# Nanobody design against CyaY

The target is the iron donor protein CyaY from the Rickettsiales endosymbiont of Stachyamoeba lipophora.

Target sequence: MQMNVIAKAKEEIEVLFDLIDAYDEYEVDLTQGILYIETDFGSYVINVHEVMQELWVSSPKTGAHHFKFDIIQQQWITAKNKELRELFTTELNIKF

Starting nanobody, numbered sequentially along the chain: QVQLVESVGGLVQPGDSLRLSCAASGPHFDLFSFAWFRQVPGKEREFVSHIFPDGTTYYADSVEGRFTISRDSAKRTVYLQMNTLAPEDTAAYYCAAEPTPSDGYYEPDYYMSWGQGTLVTVSS

Here is the predicted structure of the unmutated complex.
């Protein structure tokens, strides 16, 4: 339901924080529910957008991404069928 | 979440200028976009202006050429310079913030943080 999607978005941010924090080439900061990732090529910002029921990512490489939760695939997907974890795998070379 | 506090507005005459400021607290000011909205009682909030992290700006047609949005990283402050004010500019003005770039839409629902608003009255 609505509360379930927001809870899932917050869980995903925690997963990203914990995983990316383990990489020494990135600096991560999770403050007031917003995840910041500092890299050599710029900063990522990830937040839960409660009104839109979306997970929003600002990428220094590819710009804005607005993810909706796909219940069938259990994945966060943009309108262009880009998947959240694949974005970070591609751009940050992290493994999930 | 960033906290936003607008300056005191005012009562001015038609043709006057007024500058509003919006102090933003919290980390990562340079990564945020900021916007100004305004609202007349009984109507929806109206987009006024937006400024991106890189300083790029965008204006509603009704204020373009008269209003200027700007930002100052050292002071962690966003400004709205309002020139050639007219009675139709009377409204409560709100500062808003969003840490992710807009994809071309400037609707209130896209902004995560809001100030409490400040009243600007242009006498008729």
């Amino acid at each position: 339901m609505q509360m379930n999607v927001i809870a899932k978005a917050k869980e995903e941010i925690e997963v990203l924080f914990d995983l990316i924090d383990a990489y020494d080439e990135y600096e991560v900061d999770l403050t007031q529910g917003i995840l910041y990732i500092e890299t050599d090529f710029g900063s990522y910002v990830i937040n839960v957008h409660e009104v839109m029921q979306e997970l929003w990512v600002s990428s220094p490489k590819t710009g804005a991404h607005h993810f909706k939760f796909d219940i069938i695939q259990q994945q966060w997907i943009t309108a262009k069928n880009k998947e959240l974890r694949e974005l970070f795998t591609t751009e940050l070379n992290i493994k999930f | 979440q960033v906290q936003l506090v607008e300056s005191v507005g005012g009562l001015v005459q038609p043709g006057d200028s007024l500058r509003l400021s919006c102090a933003a607290s919290g980390p990562h000011f340079d990564l945020f976009s900021f916007a100004w909205f305004r609202q007349v009682p009984g109507k929806e909030r109206e987009f006024v202006s937006h400024i991106f992290p890189d300083g790029t700006t965008y204006y509603a047609d009704s204020v373009e050429g008269r209003f200027t949005i700007s930002r100052d990283s050292a002071k962690r402050t966003v400004y709205l310079q309002m020139n050639t004010l007219a009675p139709e500019d009377t409204a409560a003005y709100y500062c808003a913030a969003e840490p992710t770039p807009s994809d071309g839409y400037y609707e209130p629902d896209y902004y995560m943080s809001w100030g409490q608003g400040t009243l600007v009255t242009v006498s008729s």

All structures and outcomes here are computed from modelled complexes, and none is measured.

## 1. His28Tyr, Phe32Trp, Glu98Ile and Ser102Thr

Together these swaps are predicted to be highly advantageous, and the mutant becomes the incumbent. In CDR1, Tyr28 keeps histidine's hydrogen bond to the target's Asp29 and its contact with Tyr36, and also leans against Asp29. Where Phe32 only grazed the target's Tyr36, Trp32 hydrogen-bonds to it and rests on Ile34.

In CDR3, Ile98 sits against the target's Trp56, replacing a glutamate that hardly reached the surface. Thr102 brushes the target's His66, while the binder's Asp103 loses hold of it. Larger rings and a nonpolar side chain plausibly suit these partly hydrophobic strands, but no single swap can be credited.

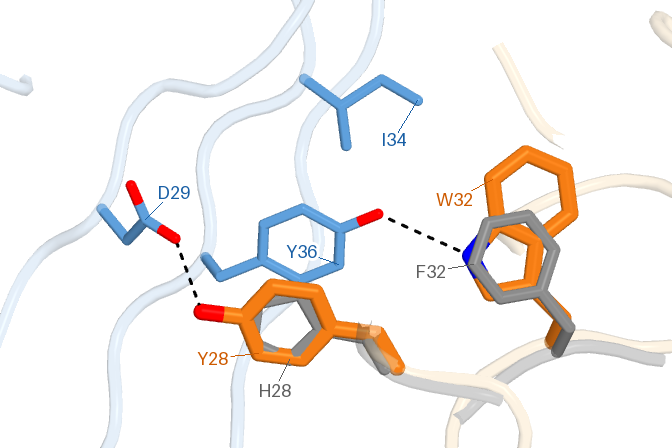
His28Tyr and Phe32Trp beside the target's Asp29, Ile34 and Tyr36, with old side chains in gray, new ones in orange and target residues in blue. In every panel, a dashed line is a polar contact in that particular model; some don't hold up in repeat predictions, and the text doesn't count them.

## 2. Glu107Tyr

This CDR3 swap is predicted to be helpful and is carried forward. Neither residue makes steady contact with the target, although the binder's Asp103 returns to the target's His66. The benefit may come from loop shape or from removing a negative charge, but the contacts do not settle it.

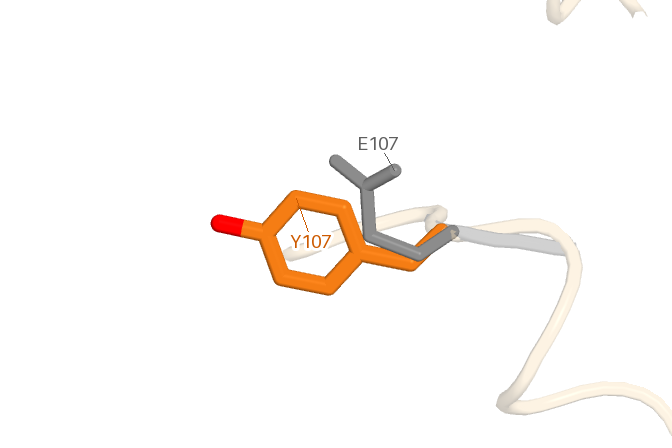
Glu107Tyr, with no target residue near enough to draw.

## 3. Tyr106Asp

Tyr106Asp is predicted to be harmless but brings no gain, so the incumbent stays. This CDR3 position has no lasting target contact with either side chain. Elsewhere in the loop, Thr102 gains contact with the target's Trp56 and His66, including a hydrogen bond to the latter. Meanwhile, the binder's Thr100 loses a hydrogen bond to the target's Asn47, and Pro101 leaves the target's Ser58 and Ala64. These changes may cancel out.

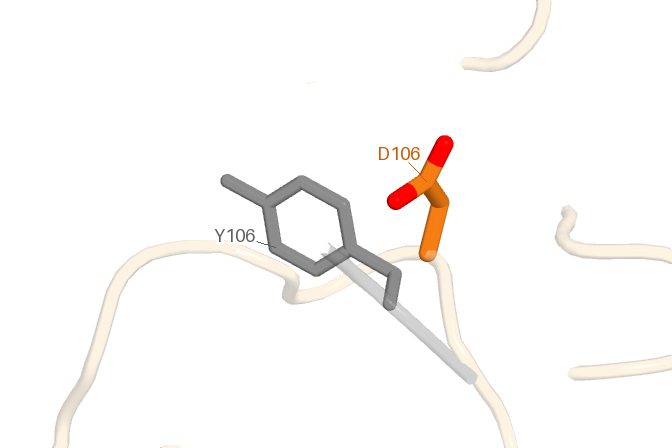
Tyr106Asp, with no target residue within drawing range.

## 4. Tyr106Asp and Met112Val

This pair is predicted to bind more tightly and becomes the incumbent. The loop gains and loses the same contacts as with Tyr106Asp alone, which made no difference, so the improvement points to Met112Val, at least alongside Asp106. In CDR3, Met112 skimmed the target's Asn47 and Val48, and Val112 skims Asn47 and His49. Such faint contacts explain little, though a compact, branched side chain may steady the base of the loop.

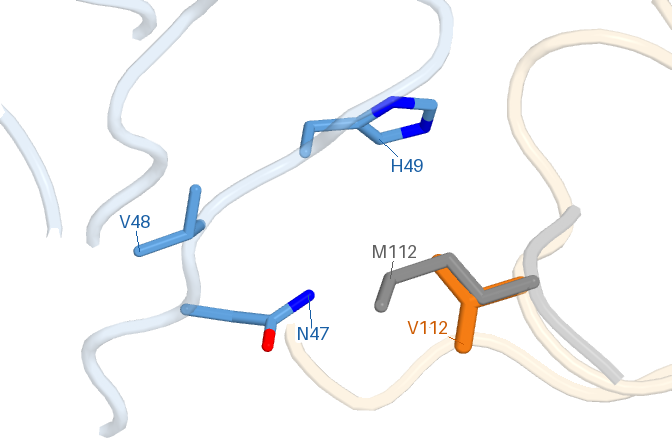
Met112Val near the target's Asn47, Val48 and His49.

## 5. Thr100Gly

Glycine at this CDR3 position is expected to hurt, and the incumbent stands. Thr100 nestles among the target's Val45, Trp56, Val57 and Ser58, whereas Gly100 only just reaches Val45 and Ser58. The binder's Thr102 also lets go of the target's Trp56 and His66, although Tyr110 picks up His66. Removing the side chain probably leaves a gap and loosens the loop.

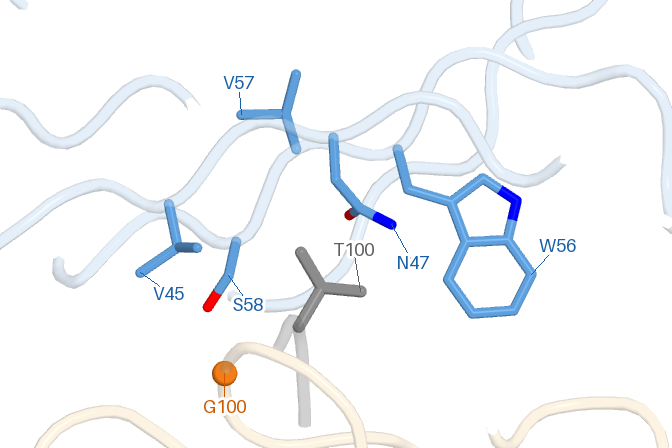
Thr100Gly with the target's Val45, Asn47, Trp56, Val57 and Ser58.

## 6. Leu31Ile, Asp109Lys, Tyr110Asp and Tyr111Gln

The combination is predicted to be severely damaging and is dropped. No reliable binding arrangement emerges, so only the old contacts can be described. Leu31 in CDR1 lies on the target's Tyr36, Ser43 and Val45. In CDR3, Asp109 and Tyr110 both make backbone hydrogen bonds to the target's His49, with Asp109 touching Val51 and Tyr110 covering Met52 and Trp56. The binder's Tyr111 merely grazes that histidine. The swaps could disturb both patches at once, and the blame cannot be divided.

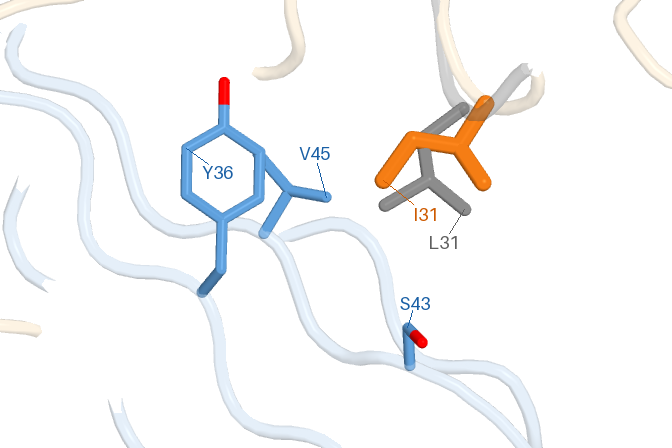
Leu31Ile, with the mutant laid onto the earlier design's pose beside the target's Tyr36, Ser43 and Val45.

## 7. Leu31Asn

This mutant is predicted to bind much more weakly and is not kept. Asn31 still meets the target's Tyr36 and Val45 but misses Ser43. In CDR3, Thr100 loses the target's Val45 and Asp109 loses Val51, while Tyr110 gains His66. Asparagine is close to leucine in size but polar, which suggests that this spot favors a well-fitted hydrophobic side chain.

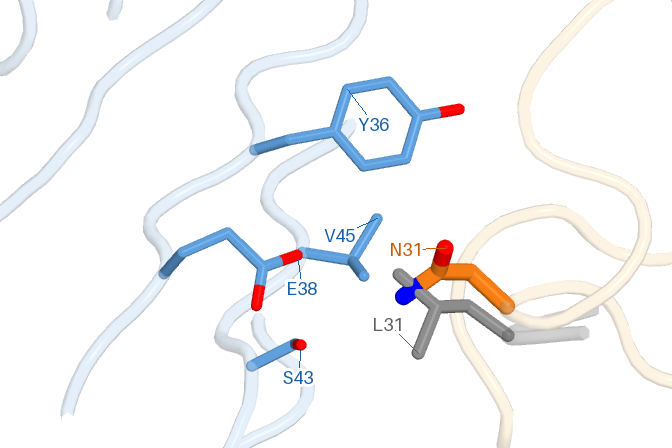
Leu31Asn with the target's Tyr36, Glu38, Ser43 and Val45.

## 8. Tyr111Trp

The swap is predicted to be tolerated, with no real change, and the incumbent is retained. Both rings at this CDR3 position make only glancing contact with the target's His49. The larger one apparently has room but finds nothing more to grip.

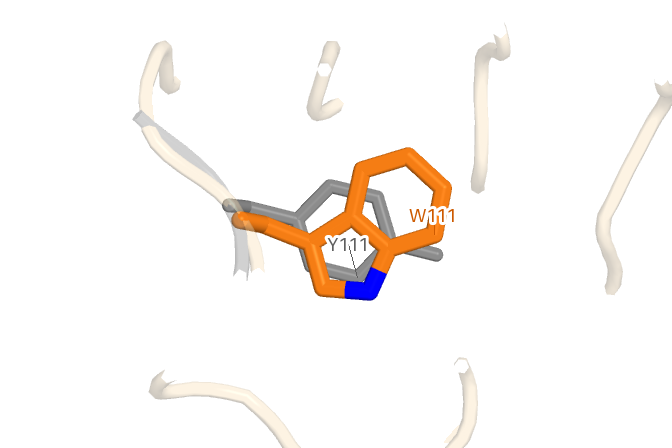
Tyr111Trp, with no target residue close enough to show.

## 9. Ile98Val and Tyr110Gln

These CDR3 swaps are expected to hurt badly, and neither is adopted. Val98 still touches the target's Trp56. Gln110 keeps the backbone hydrogen bond to the target's His49 and the contact with Trp56, but gives up Met52. The binder's Thr102 and Asp109 also lose the target's His66 and Val51, respectively. Loss of the aromatic ring is a plausible cause, though Ile98Val may contribute.

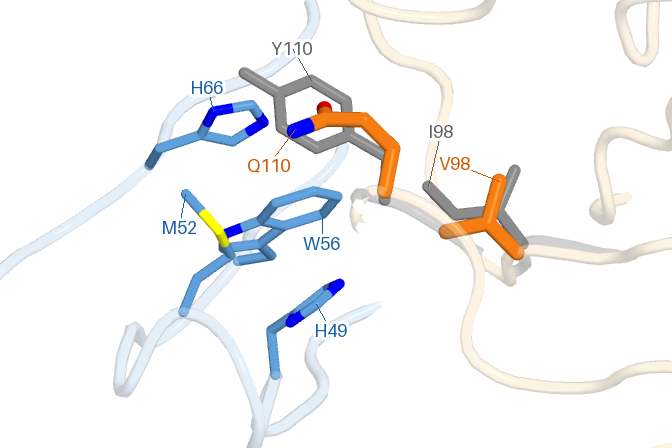
Tyr110Gln and Ile98Val with the target's His49, Met52, Trp56 and His66.

## 10. Thr100Asn

Asparagine here is predicted to be harmful, so Thr100 stays. Asn100 hydrogen-bonds to the target's Ser58 and the backbone of Val45, and still lies against Trp56, but lacks threonine's close fit with Val45, Val57 and Ser58. The binder's Thr102 sits less closely on the target's His66, and Asp109 loses its backbone bond to His49. The new hydrogen bonds seem not to repay the lost fit, perhaps because the amide must shed water to form them.

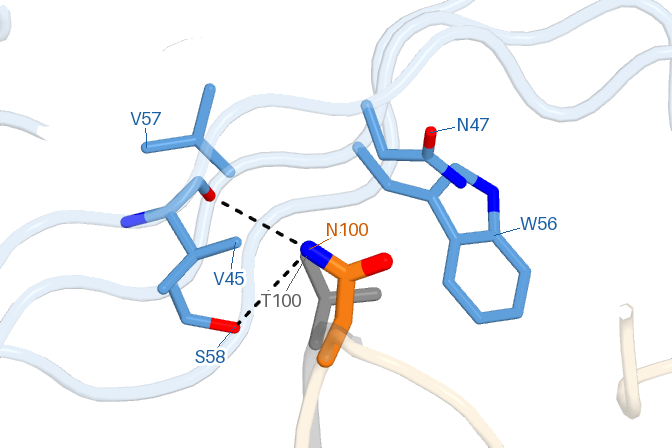
Thr100Asn among the target's Val45, Asn47, Trp56, Val57 and Ser58.

## 11. Phe52Arg

This CDR2 swap is predicted to be very harmful and is discarded. Neither side chain touches the target consistently, yet the binder's Thr102 loses its contacts with the target's Trp56 and His66. One possible reading is that Phe52 supports CDR3 from within the nanobody, a job for which a flexible, charged arginine is poorly suited.

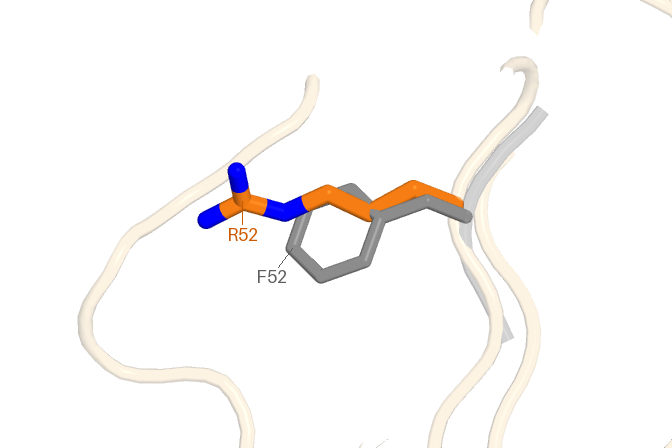
Phe52Arg, with no target residue near enough to appear.

## 12. Thr100Arg and Asp109Tyr

With both CDR3 swaps, the nanobody is predicted to bind far more weakly, and the incumbent remains. Arg100 trades all of threonine's packing for a backbone hydrogen bond to the target's Ser58. Tyr109 keeps the backbone bond to the target's His49 but leaves Val51.

The changes spread. The binder's Trp32 loses its bond to the target's Tyr36, Pro99 moves from the target's Ile34 to Val45, and framework Gln1 rearranges its bonds to the target's Gln32 and Val48. Arginine may be too long for the space and displace the binder, but its effect is not isolated.

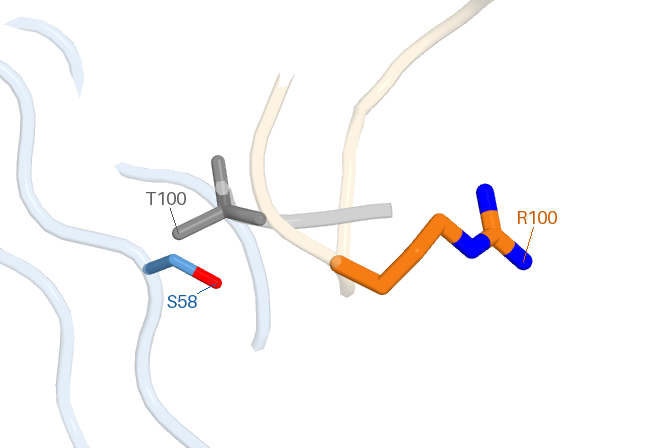
Thr100Arg near the target's Ser58, with the old binder laid onto the new pose.

## 13. Tyr110Val

Valine at this position is predicted to be strongly damaging and is not carried forward. Like glutamine earlier, it keeps the target's Trp56 and the backbone bond to His49 but misses Met52. The binder's Thr102 again loses the target's His66, and Asp109 loses its bond to His49. With the swap tested alone, it appears that hydrophobicity is not enough and that tyrosine's broad ring is needed to span the target's Met52 and Trp56.

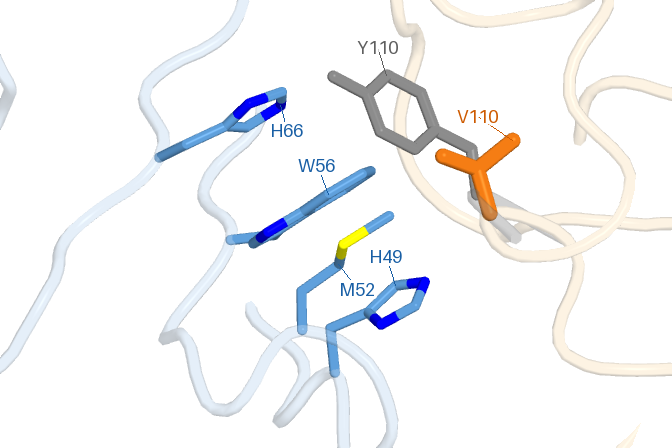
Tyr110Val with the target's His49, Met52, Trp56 and His66.

## 14. Thr100Ala

This swap is expected to hurt greatly, leaving the incumbent in place. Ala100 holds only the target's Val45, giving up Trp56, Val57 and Ser58, and the binder's Thr102 comes away from the target's Trp56 and His66. A methyl group probably fills too little of the space. The contacts do not explain why alanine fares worse than glycine.

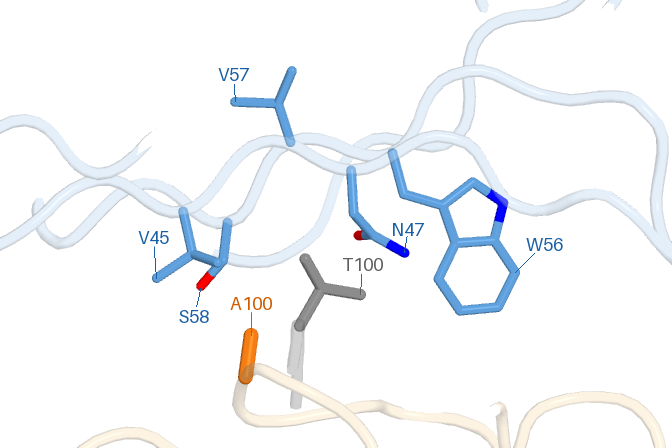
Thr100Ala beside the target's Val45, Asn47, Trp56, Val57 and Ser58.

## 15. Tyr28Val and Leu31Val

This CDR1 pair is predicted to be highly damaging and is set aside. The mutant has no dependable modelled placement, so its contacts are unknown. In the incumbent, both residues rest on the target's Tyr36, with Tyr28 also hydrogen-bonding to Asp29 and Leu31 reaching Ser43 and Val45. Valine is shorter than either and has no side-chain hydrogen-bond donor, so the pair may strip CDR1 of much of its hold.

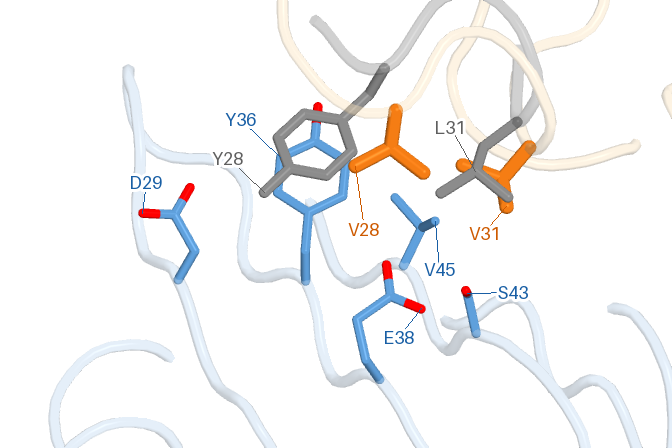
Leu31Val and Tyr28Val with the target's Asp29, Tyr36, Glu38, Ser43 and Val45.

## 16. Thr102Asp

Aspartate at this CDR3 position is predicted to be advantageous, and the mutant takes over as the incumbent. Asp102 keeps threonine's contact with the target's Trp56 and its hydrogen bond to His66, though it no longer presses against the histidine. The binder's Tyr110 now reaches the target's His66, and Tyr28 gains the target's Thr31. A carboxylate may be the better partner for histidine, particularly if the ring carries some positive charge.

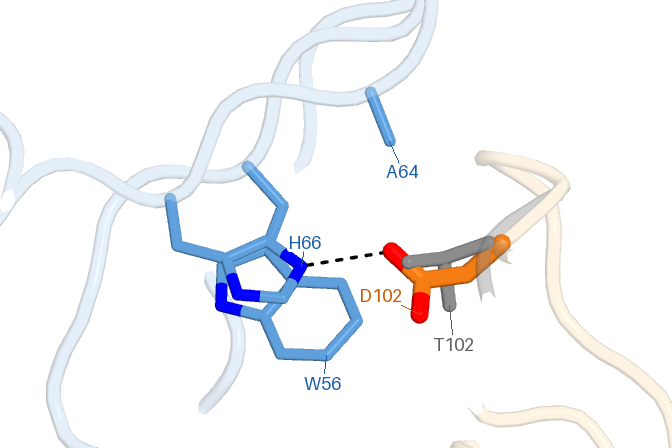
Thr102Asp with the target's Trp56, Ala64 and His66.

## 17. Tyr28Leu and Val112Phe

The mutant is predicted to bind much more weakly and is not retained. In CDR1, Leu28 keeps only the target's Tyr36, losing Thr31 and all contact with Asp29. In CDR3, Phe112 lies against the target's Asn47, His49 and Trp56, far more contact than valine made. However, the binder's Pro99 shifts from the target's Ile34 and Asn47 to Val45, and Thr100 leaves Val45 while gaining a hydrogen bond to Ser58. The missing bond to Asp29, crowding by phenylalanine, or both could be responsible.

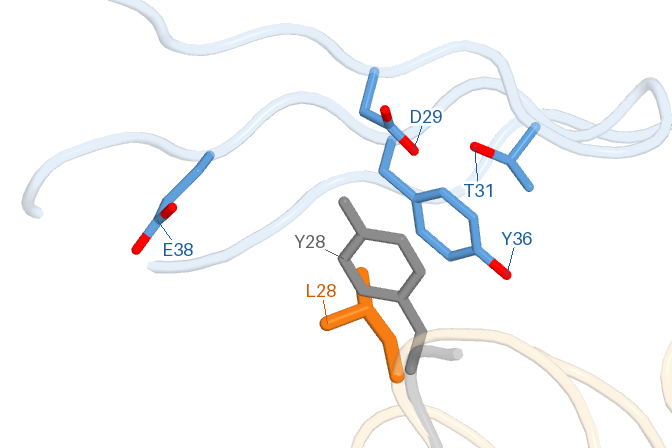
Tyr28Leu near the target's Asp29, Thr31, Tyr36 and Glu38.

## 18. Leu31Val and Thr100Ile

These swaps are predicted to be very harmful, and the incumbent holds. Ile100 reaches the same target residues as threonine: Val45, Trp56, Val57 and Ser58. Val31, by contrast, only brushes the target's Tyr36 and loses Ser43 and Val45, while the binder's Tyr28 pulls back from the target's Asp29 and Thr31. The contacts point toward the shortened side chain at 31, but without a separate test Thr100Ile cannot be called harmless.

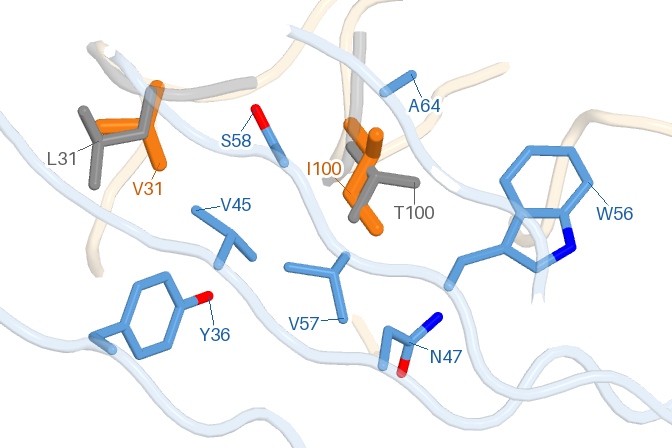
Thr100Ile and Leu31Val with the target's Tyr36, Val45, Asn47, Trp56, Val57, Ser58 and Ala64.

## The final design

The best design overall is mutant 16, which carries His28Tyr, Phe32Trp, Glu98Ile, Ser102Asp, Tyr106Asp, Glu107Tyr and Met112Val. It is predicted to bind much more tightly than the starting nanobody, and its interface is modelled with confidence.

Final sequence: QVQLVESVGGLVQPGDSLRLSCAASGPYFDLWSFAWFRQVPGKEREFVSHIFPDGTTYYADSVEGRFTISRDSAKRTVYLQMNTLAPEDTAAYYCAAIPTPDDGYDYPDYYVSWGQGTLVTVSS

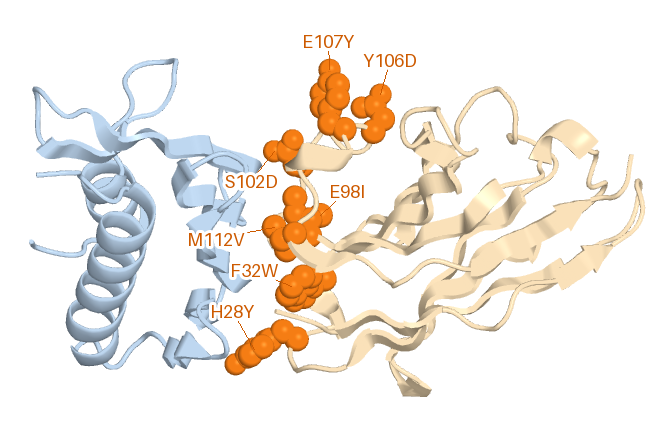
The whole final complex, with the target in pale blue, the binder in pale orange and the side chains that differ from the start as orange spheres.

## What this target wants from a binder

The predictions favor a binder that covers the exposed hydrophobic residues of CyaY's strands and hydrogen-bonds to the polar ones around them. In CDR1, that means tyrosine at 28 to reach the target's Asp29, leucine at 31 over Tyr36, Ser43 and Val45, and tryptophan at 32 against Ile34 and Tyr36. The support for Tyr28 and Trp32 comes only from combined swaps.

In CDR3, the favored arrangement surrounds the target's Trp56 with Ile98, Thr100, Asp102 and Tyr110. Position 100 appears to need threonine's compact, branched shape, 102 a hydrogen-bond partner for the target's His66, and 110 a broad ring that also reaches Met52. Pro99 rests on the target's Ile34 and Asn47, while the backbone at 109 and 110 bonds to His49. Away from the main contacts, the predictions favor Phe52, Tyr107 and Val112, and tolerate the swaps tried at 106 and 111.

The changes to avoid, by these predictions, are a polar or shortened side chain at 31, glycine, alanine or asparagine at 100, loss of the ring at 110, and arginine at binder position 52. Extra hydrogen bonds or bulk do not appear to pay when they come at the cost of the existing fit.